A minibinder for the ribosome maturation factor RimM, edit by edit

The target is RimM, a bacterial protein that helps the small ribosomal subunit mature; this one is from an unclassified member of the Bdellovibrionales. The binder is a 65-residue minibinder.

Target sequence: MNKERSGKMEKQIEIGVSEKPHGIKGGFIFKLYHPEDSFLKSGMEIFLTPISAKSTLPKQGKTFEITNISFGNKVICYLRDIMDRTQVEEILPFSINISREVFPQVQDNEYYVADLIGMKVVNFKTKCEIGKISSYYDNGSQTIFVITMDDSGLKVDIPFTDSFFPLVDIEGGKVEVNLPIMVDDGTR
Starting binder sequence: MLKYKIPKVKVIFRYRTDPETGQKYAIAVWKHDGKYYSQTYYFEDGKIVSPISPDVDVDPKDLGL

Folding the sequences together gives this model.
Amino acid sequence: MNKERSGKMEKQIEIGVSEKPHGIKGGFIFKLYHPEDSFLKSGMEIFLTPISAKSTLPKQGKTFEITNISFGNKVICYLRDIMDRTQVEEILPFSINISREVFPQVQDNEYYVADLIGMKVVNFKTKCEIGKISSYYDNGSQTIFVITMDDSGLKVDIPFTDSFFPLVDIEGGKVEVNLPIMVDDGTR
Amino acid sequence: MLKYKIPKVKVIFRYRTDPETGQKYAIAVWKHDGKYYSQTYYFEDGKIVSPISPDVDVDPKDLGL
Repeated sequence: MNKERSGKMEKQIEIGVSEKPHGIKGGFIFKLYHPEDSFLKSGMEIFLTPISAKSTLPKQGKTFEITNISFGNKVICYLRDIMDRTQVEEILPFSINISREVFPQVQDNEYYVADLIGMKVVNFKTKCEIGKISSYYDNGSQTIFVITMDDSGLKVDIPFTDSFFPLVDIEGGKVEVNLPIMVDDGTR
Repeated sequence: MLKYKIPKVKVIFRYRTDPETGQKYAIAVWKHDGKYYSQTYYFEDGKIVSPISPDVDVDPKDLGL
């Protein structure tokens, strides 16, 4: 993920890597983290950042336009002005990033995981900041977010439901989480 | 770009004290897609100290339902 700089640079979300060419006509094999949920298409701009010194990409990265992308057993992508294997090999390997601003709009009560990871967690009942969302997993039935507690480093698994997450405030950078509270300990 | 729709699920917290150890805990109980789930939270000094991953597909009789 590229860090915001002064001058209002758009937030970039890393969506995969490319390490290998495809064919001799300028194709790249893209290893996307979630290819089944990709919205990449011709005409979109992506931001490529070098993974190693082998790449001739600028260290800060460079924007390219997708001219063609196909989703099969492999994701094959072509970029404007990259027309042969030599040009492909010169800029490999890289991380693939896209602006958060071009993500499709979500419906109410629908959230991108990328927006939730790293968010501040507030206890819904006490209104105290208690931790951050540090990771997620799916247990076959439900999406679970893992919260790392600020005071202990303890990891707490919280199912992603409206009862456990009564407030999700993407713009404010926080979630509120409904956790049980013991009242007879005197430390509340 | 992984996304989820947040389901509407009611959760009930049931508070217990282990009669042998005196340890206080809470059990979260909920139903989703016809299956029952639970999650146990242990407390020391009013703080959660022993997070346990949610149990999936539990028998509702084991939850007292």

All structures and binding effects here come from computation; nothing was measured.

The site on RimM has three parts. One is a strand edge, target N109 to V113, where the binder's first strand pairs backbone to backbone. The next is a run from target L154 to F165, mixing greasy side chains with D157 and D162. The last is a loop, target L179 to V183, under the binder's F13, Y15, A26, Y41 and F43. Smaller contacts include binder W30 with target Q142 and binder K47 with target D151. Each step below edits the best design so far.

1. Can a bigger aromatic ring improve binder position 6, where I6 packs on target Y111, F160 and T161? The edit is I6W, and it is disfavored by the calculation. W6 keeps the backbone pairing with N109 and adds contacts with F165, P166 and V168. Meanwhile, binder Y4 loses V113 and P51 loses L154. Perhaps the indole's bulk costs the neighbors more than it gains.

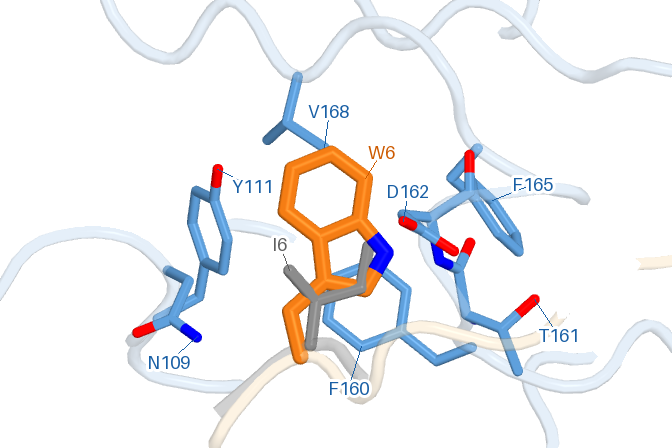
I6W on the binder, with the old side chain in gray, the new one in orange and target residues N109, Y111, F160, T161, D162, F165 and V168 in blue. Dashes in these pictures mark polar contacts in a single prediction; some don't hold up in repeat predictions, and the text doesn't count them.

2. What if a small residue near the target's F164 grows? A28M, on the binder's third strand, makes the design less likely to bind, by the model. M28 does pack on F164 and P180, which A28 hardly reached. But binder F13 gives up F164, so the longer side chain may simply be taking over a surface already in use.

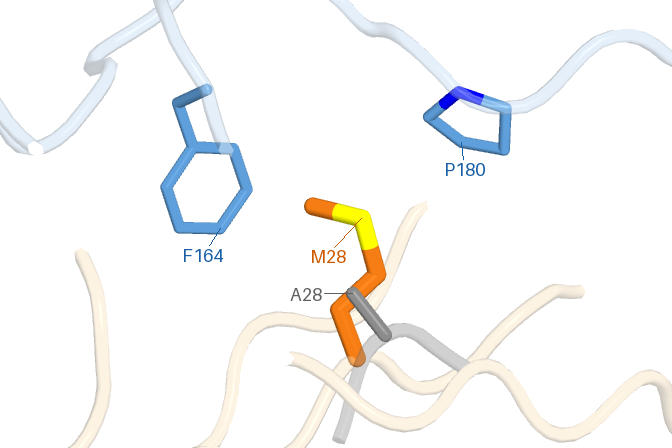
A28M on the binder, beside target residues F164 and P180.

3. Does an aromatic ring at position 6 fare differently with histidines placed elsewhere? K5H, I6F and G46H go in together, and the result is a large predicted loss. The model doesn't place the edited residues with confidence, so their new contacts can't be read, and neither the cause nor the share of each edit can be assigned.

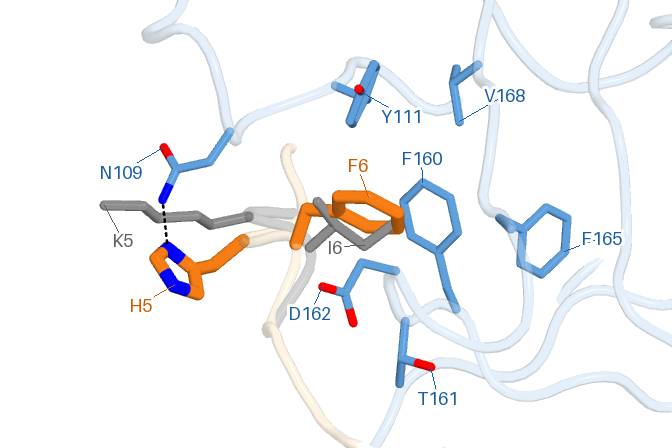
I6F and K5H on the binder, near target residues N109, Y111, F160, T161, D162, F165 and V168.

4. Can three edits rework the contacts around the target's F164 and P180? V11M, A26K and Y41L are made at once, and predicted binding is reduced. M11 keeps V11's contacts with S163 and F164. K26 swaps packing on P180 for a hydrogen bond to the backbone of I181, and L41 loses L179. Binder F13 and Y15 also lose contacts here. Less greasy and aromatic surface against the loop is a plausible reason, though the edits can't be separated.

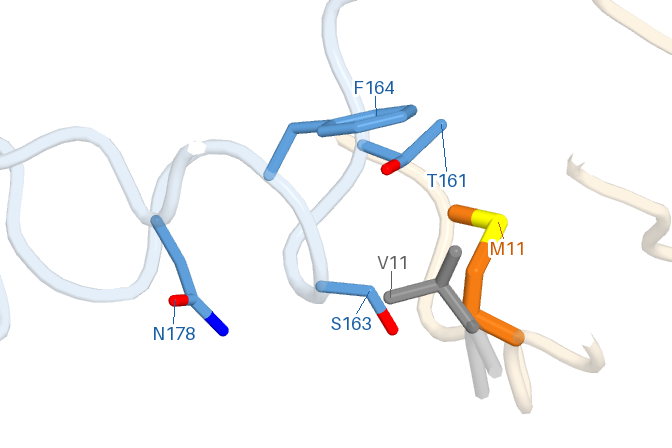
V11M on the binder, near target residues T161, S163, F164 and N178.

5. Is there anything to gain at a position with no steady contact? E44W replaces an acid on the fourth strand with a large aromatic, and it is favored by the calculation, so it is carried forward. W44 itself only grazes target L154. The clearer changes are nearby: binder Y41 now packs on V156 and hydrogen-bonds to the backbone of D157, while Q39 loses its bond there. The contacts don't fully explain the gain.

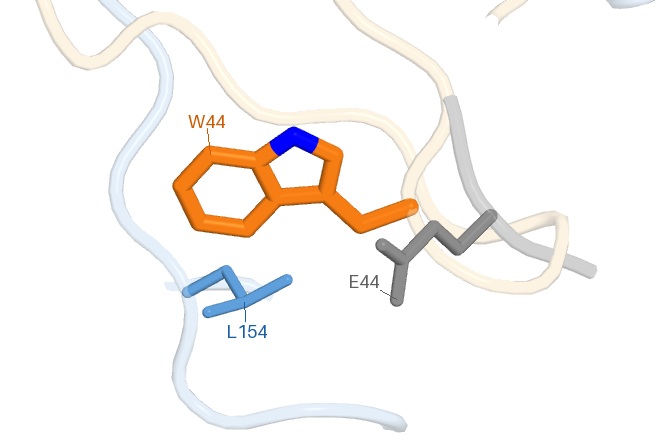
E44W on the binder, with the old binder laid onto the new pose, near target residue L154.

6. What happens when the first strand gains a charge and its neighbors change shape? Y4K, I6M and F13I arrive together, and the design is more likely to bind, by the model. All three are carried forward. K4 keeps the backbone pairing with Y111 and forms a salt bridge with D138. M6 keeps the pairing with N109 and adds F165 and V168. I13 gives up most of F13's contacts. Opposite charges meeting at D138 may help, but this step alone can't say which edit matters.

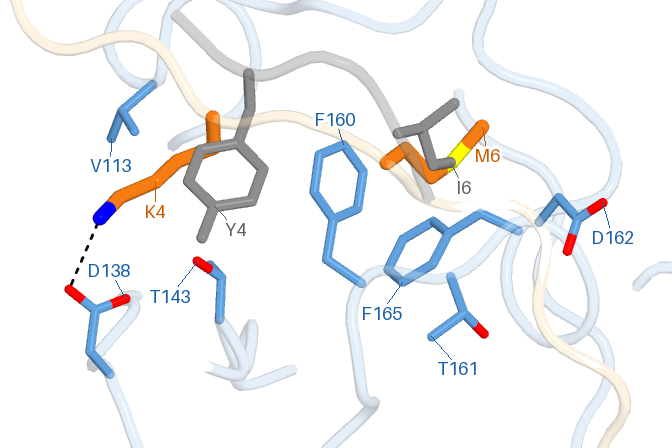
Y4K and I6M on the binder, near target residues V113, D138, T143, F160, T161, D162 and F165.

7. Would tyrosine and phenylalanine do better back in their old places, with a greasy residue added at position 39? K4Y, I13F and Q39I are tried on the new best design, and predicted binding is reduced. F13 regains F164 and P180, and I39 packs on D157 and P159. Y4 keeps its packing but has no salt bridge with D138. The added contacts evidently don't make up for what is lost, and the lost charge pair is one candidate.

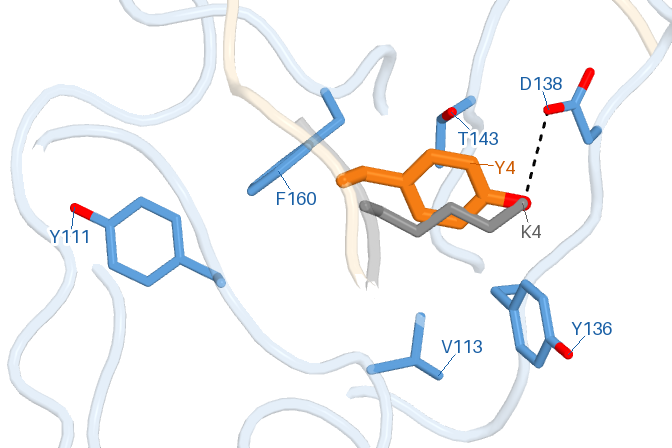
K4Y on the binder, near target residues Y111, V113, Y136, D138, T143 and F160.

8. Can a polar side chain put an idle proline position to work? P51N sits in a loop near the target's K155. Predicted binding is unchanged. N51 hydrogen-bonds to the backbone of K155 and D157, yet M6 loses F165 and Y37 loses its bond to the backbone of N139. New bonds and lost contacts may cancel. The best design so far keeps P51.

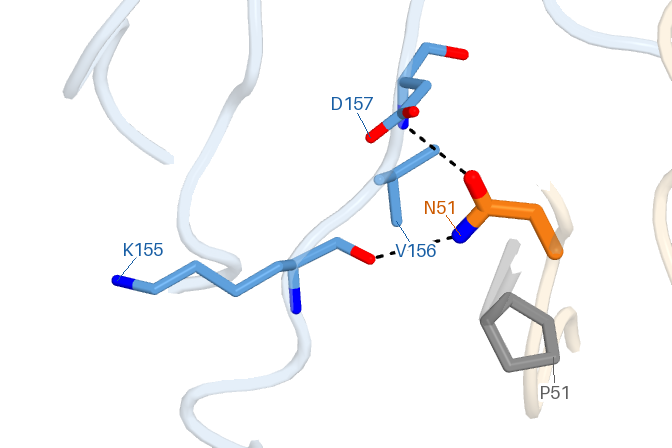
P51N on the binder, near target residues K155, V156 and D157.

9. Does the binder's L2, packed on target H34, V113 and Y136, tolerate a polar replacement? L2Q is made with I13F and F43M, and the calculation shows a large predicted loss. Q2 hydrogen-bonds to H34 and D37 and keeps its backbone pairing with V113, but it no longer packs on Y136. M43 holds only I181, where F43 also touched P180 and M182. Lost greasy contact is a reasonable suspect, shared between positions 2 and 43.

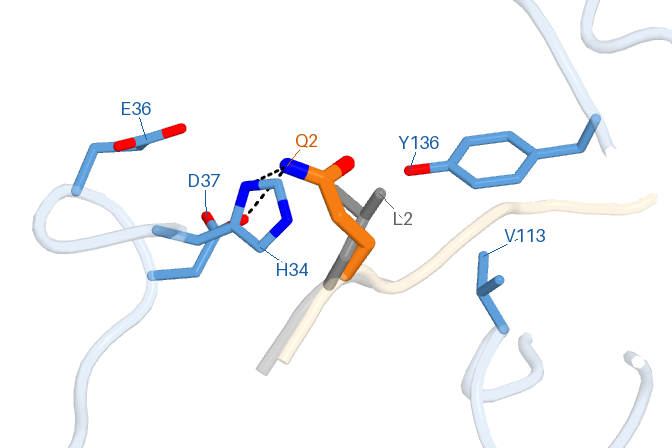
L2Q on the binder, near target residues H34, E36, D37, V113 and Y136.

10. If lysine sits at position 4, could position 6 take one too? M6K comes with S50G and P54N, and the trio is strongly disfavored by the calculation. K6 keeps its pairing with N109 and most of its packing, and it bonds to the backbone of F165. G50 loses its bonds with K155 and D157, while N54 trades contacts with N139 and I144 for a bond to Y137. A charge among mostly greasy neighbors may be costly, but the loop edits could be to blame as well.

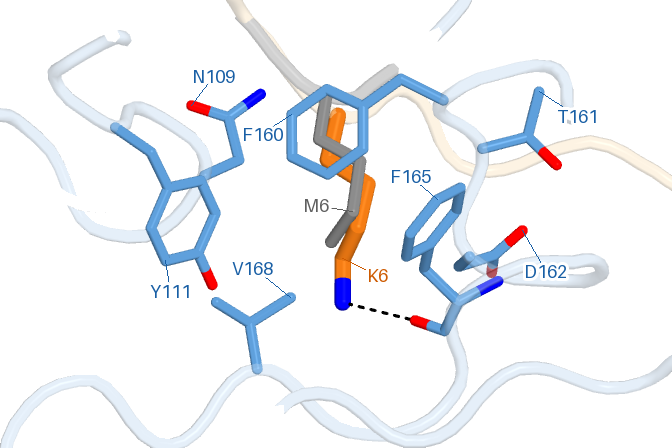
M6K on the binder, near target residues N109, Y111, F160, T161, D162, F165 and V168.

11. How much rides on the salt bridge between binder K47 and target D151? K47I removes it, alongside the gentler swaps K8R and V11L. The model sees no real change in predicted binding. R8 still packs on D162, and L11 still packs on S163 and F164. I47 barely meets S152 and L154. Either the salt bridge adds little or something else offsets its loss. None of these edits is kept.

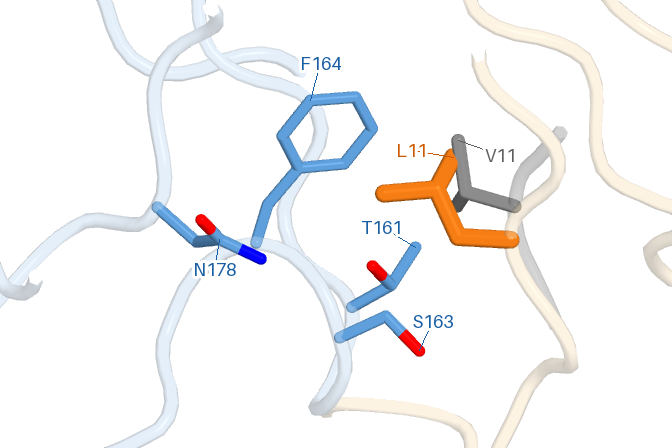
V11L on the binder, near target residues T161, S163, F164 and N178.

12. Can the binder's Y41 give way to an acid? Y41D is joined by A28R and S50T, and the set is less likely to bind, by the model. D41 still touches P180 but loses V156 and the bond to the backbone of D157. T50 has no steady contact, though R28 gains F164 and P180. A small acid can't replace tyrosine's aromatic surface, which may be part of the loss.

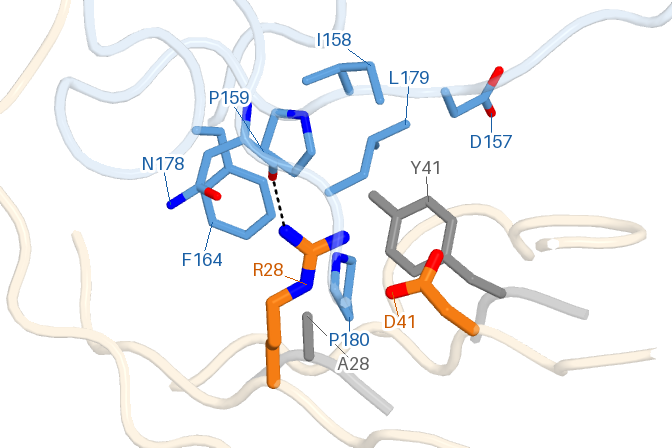
Y41D and A28R on the binder, near target residues D157, I158, P159, F164, N178, L179 and P180.

13. What does lysine at position 4 contribute by itself? K4Y, made alone, is the direct check, and it brings a predicted loss. Y4 keeps the backbone pairing with Y111 and its packing on V113, T143 and F160. It replaces the salt bridge to D138 with a hydrogen bond and lets go of Y136. This suggests that a positive charge suits the acidic D138 better than a neutral ring does.

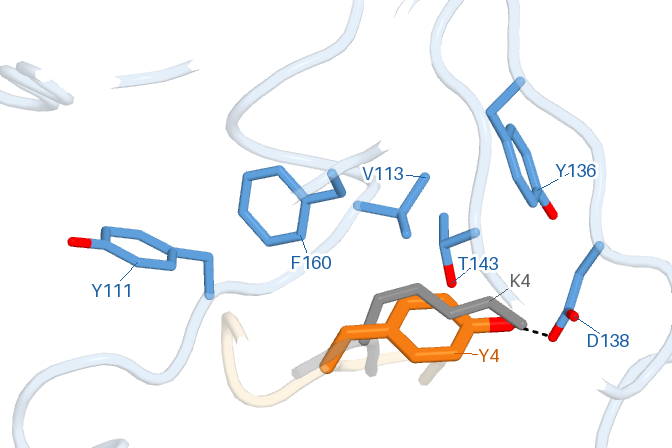
K4Y alone on the binder, near target residues Y111, V113, Y136, D138, T143 and F160.

14. Could position 4 do without a polar group altogether? K4V, again a single edit, causes a large drop in predicted binding. V4 keeps the pairing with Y111 and packs on V113, T143, F145 and F160, so it isn't short of greasy contact. What it lacks is any bond to D138, since valine has no polar group to offer. That is the likeliest reason.

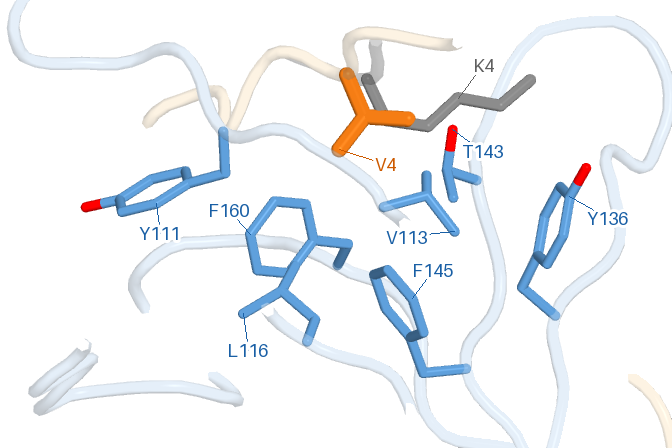
K4V on the binder, near target residues Y111, V113, L116, Y136, T143, F145 and F160.

15. Does lysine at position 6 look any better in different company? M6K returns with P54N, now beside Y15E, and predicted binding is again sharply reduced. K6 makes the same contacts as in step 10. E15 loses P180 and the bond to the backbone of I181, keeping only V183. M6K and P54N are common to both steps, so either or both may be at fault; lysine's charge in a mostly greasy setting remains a fair guess.

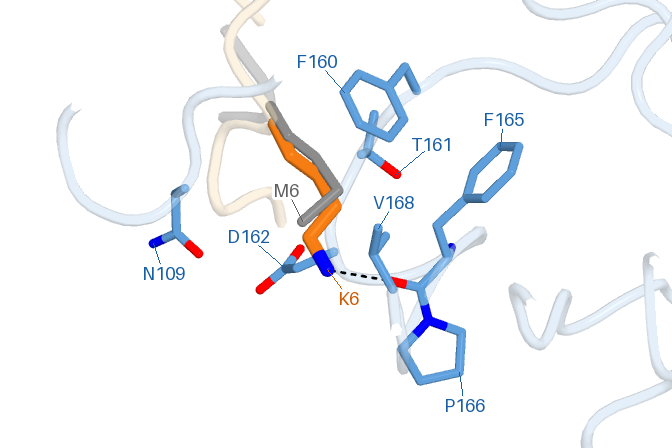
M6K on the binder, near target residues N109, F160, T161, D162, F165, P166 and V168.

The overall best is therefore the design from step 6, which carries E44W, Y4K, I6M and F13I. Its predicted binding is far better than the start's.

Final binder sequence: MLKKKMPKVKVIIRYRTDPETGQKYAIAVWKHDGKYYSQTYYFWDGKIVSPISPDVDVDPKDLGL

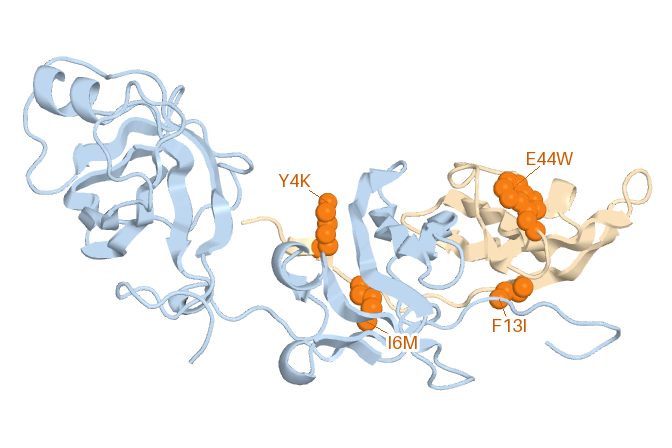
The final complex, with the target in pale blue, the binder in pale orange and the side chains that differ from the start as orange spheres.

What does this target want from a binder? The predictions favor a first strand that pairs with the backbone of target N109, Y111 and V113. Within it, position 4 gives the clearest lesson: lysine, facing D138, beats both tyrosine and valine when each is tried alone. Backbone pairing and greasy packing aren't enough there.

Position 6 favors a flexible, greasy side chain. Methionine arrived in a winning group, tryptophan lost alone, and phenylalanine and lysine lost in company, so the case for methionine is good but not isolated. Leucine at position 2 looks worth keeping, with the same caution.

Against the target's L179 to V183 loop, the predictions favor keeping Y15, A26, Y41 and F43, though their replacements were only tried in groups. Tryptophan at position 44 helps for reasons the contacts leave unclear. Positions 8, 11 and 47 seem more forgiving, at least for the swaps in step 11.

What to avoid is trading greasy or aromatic contact for a few new hydrogen bonds, and counting contacts as if they were binding: several edits here gain contacts and still lose.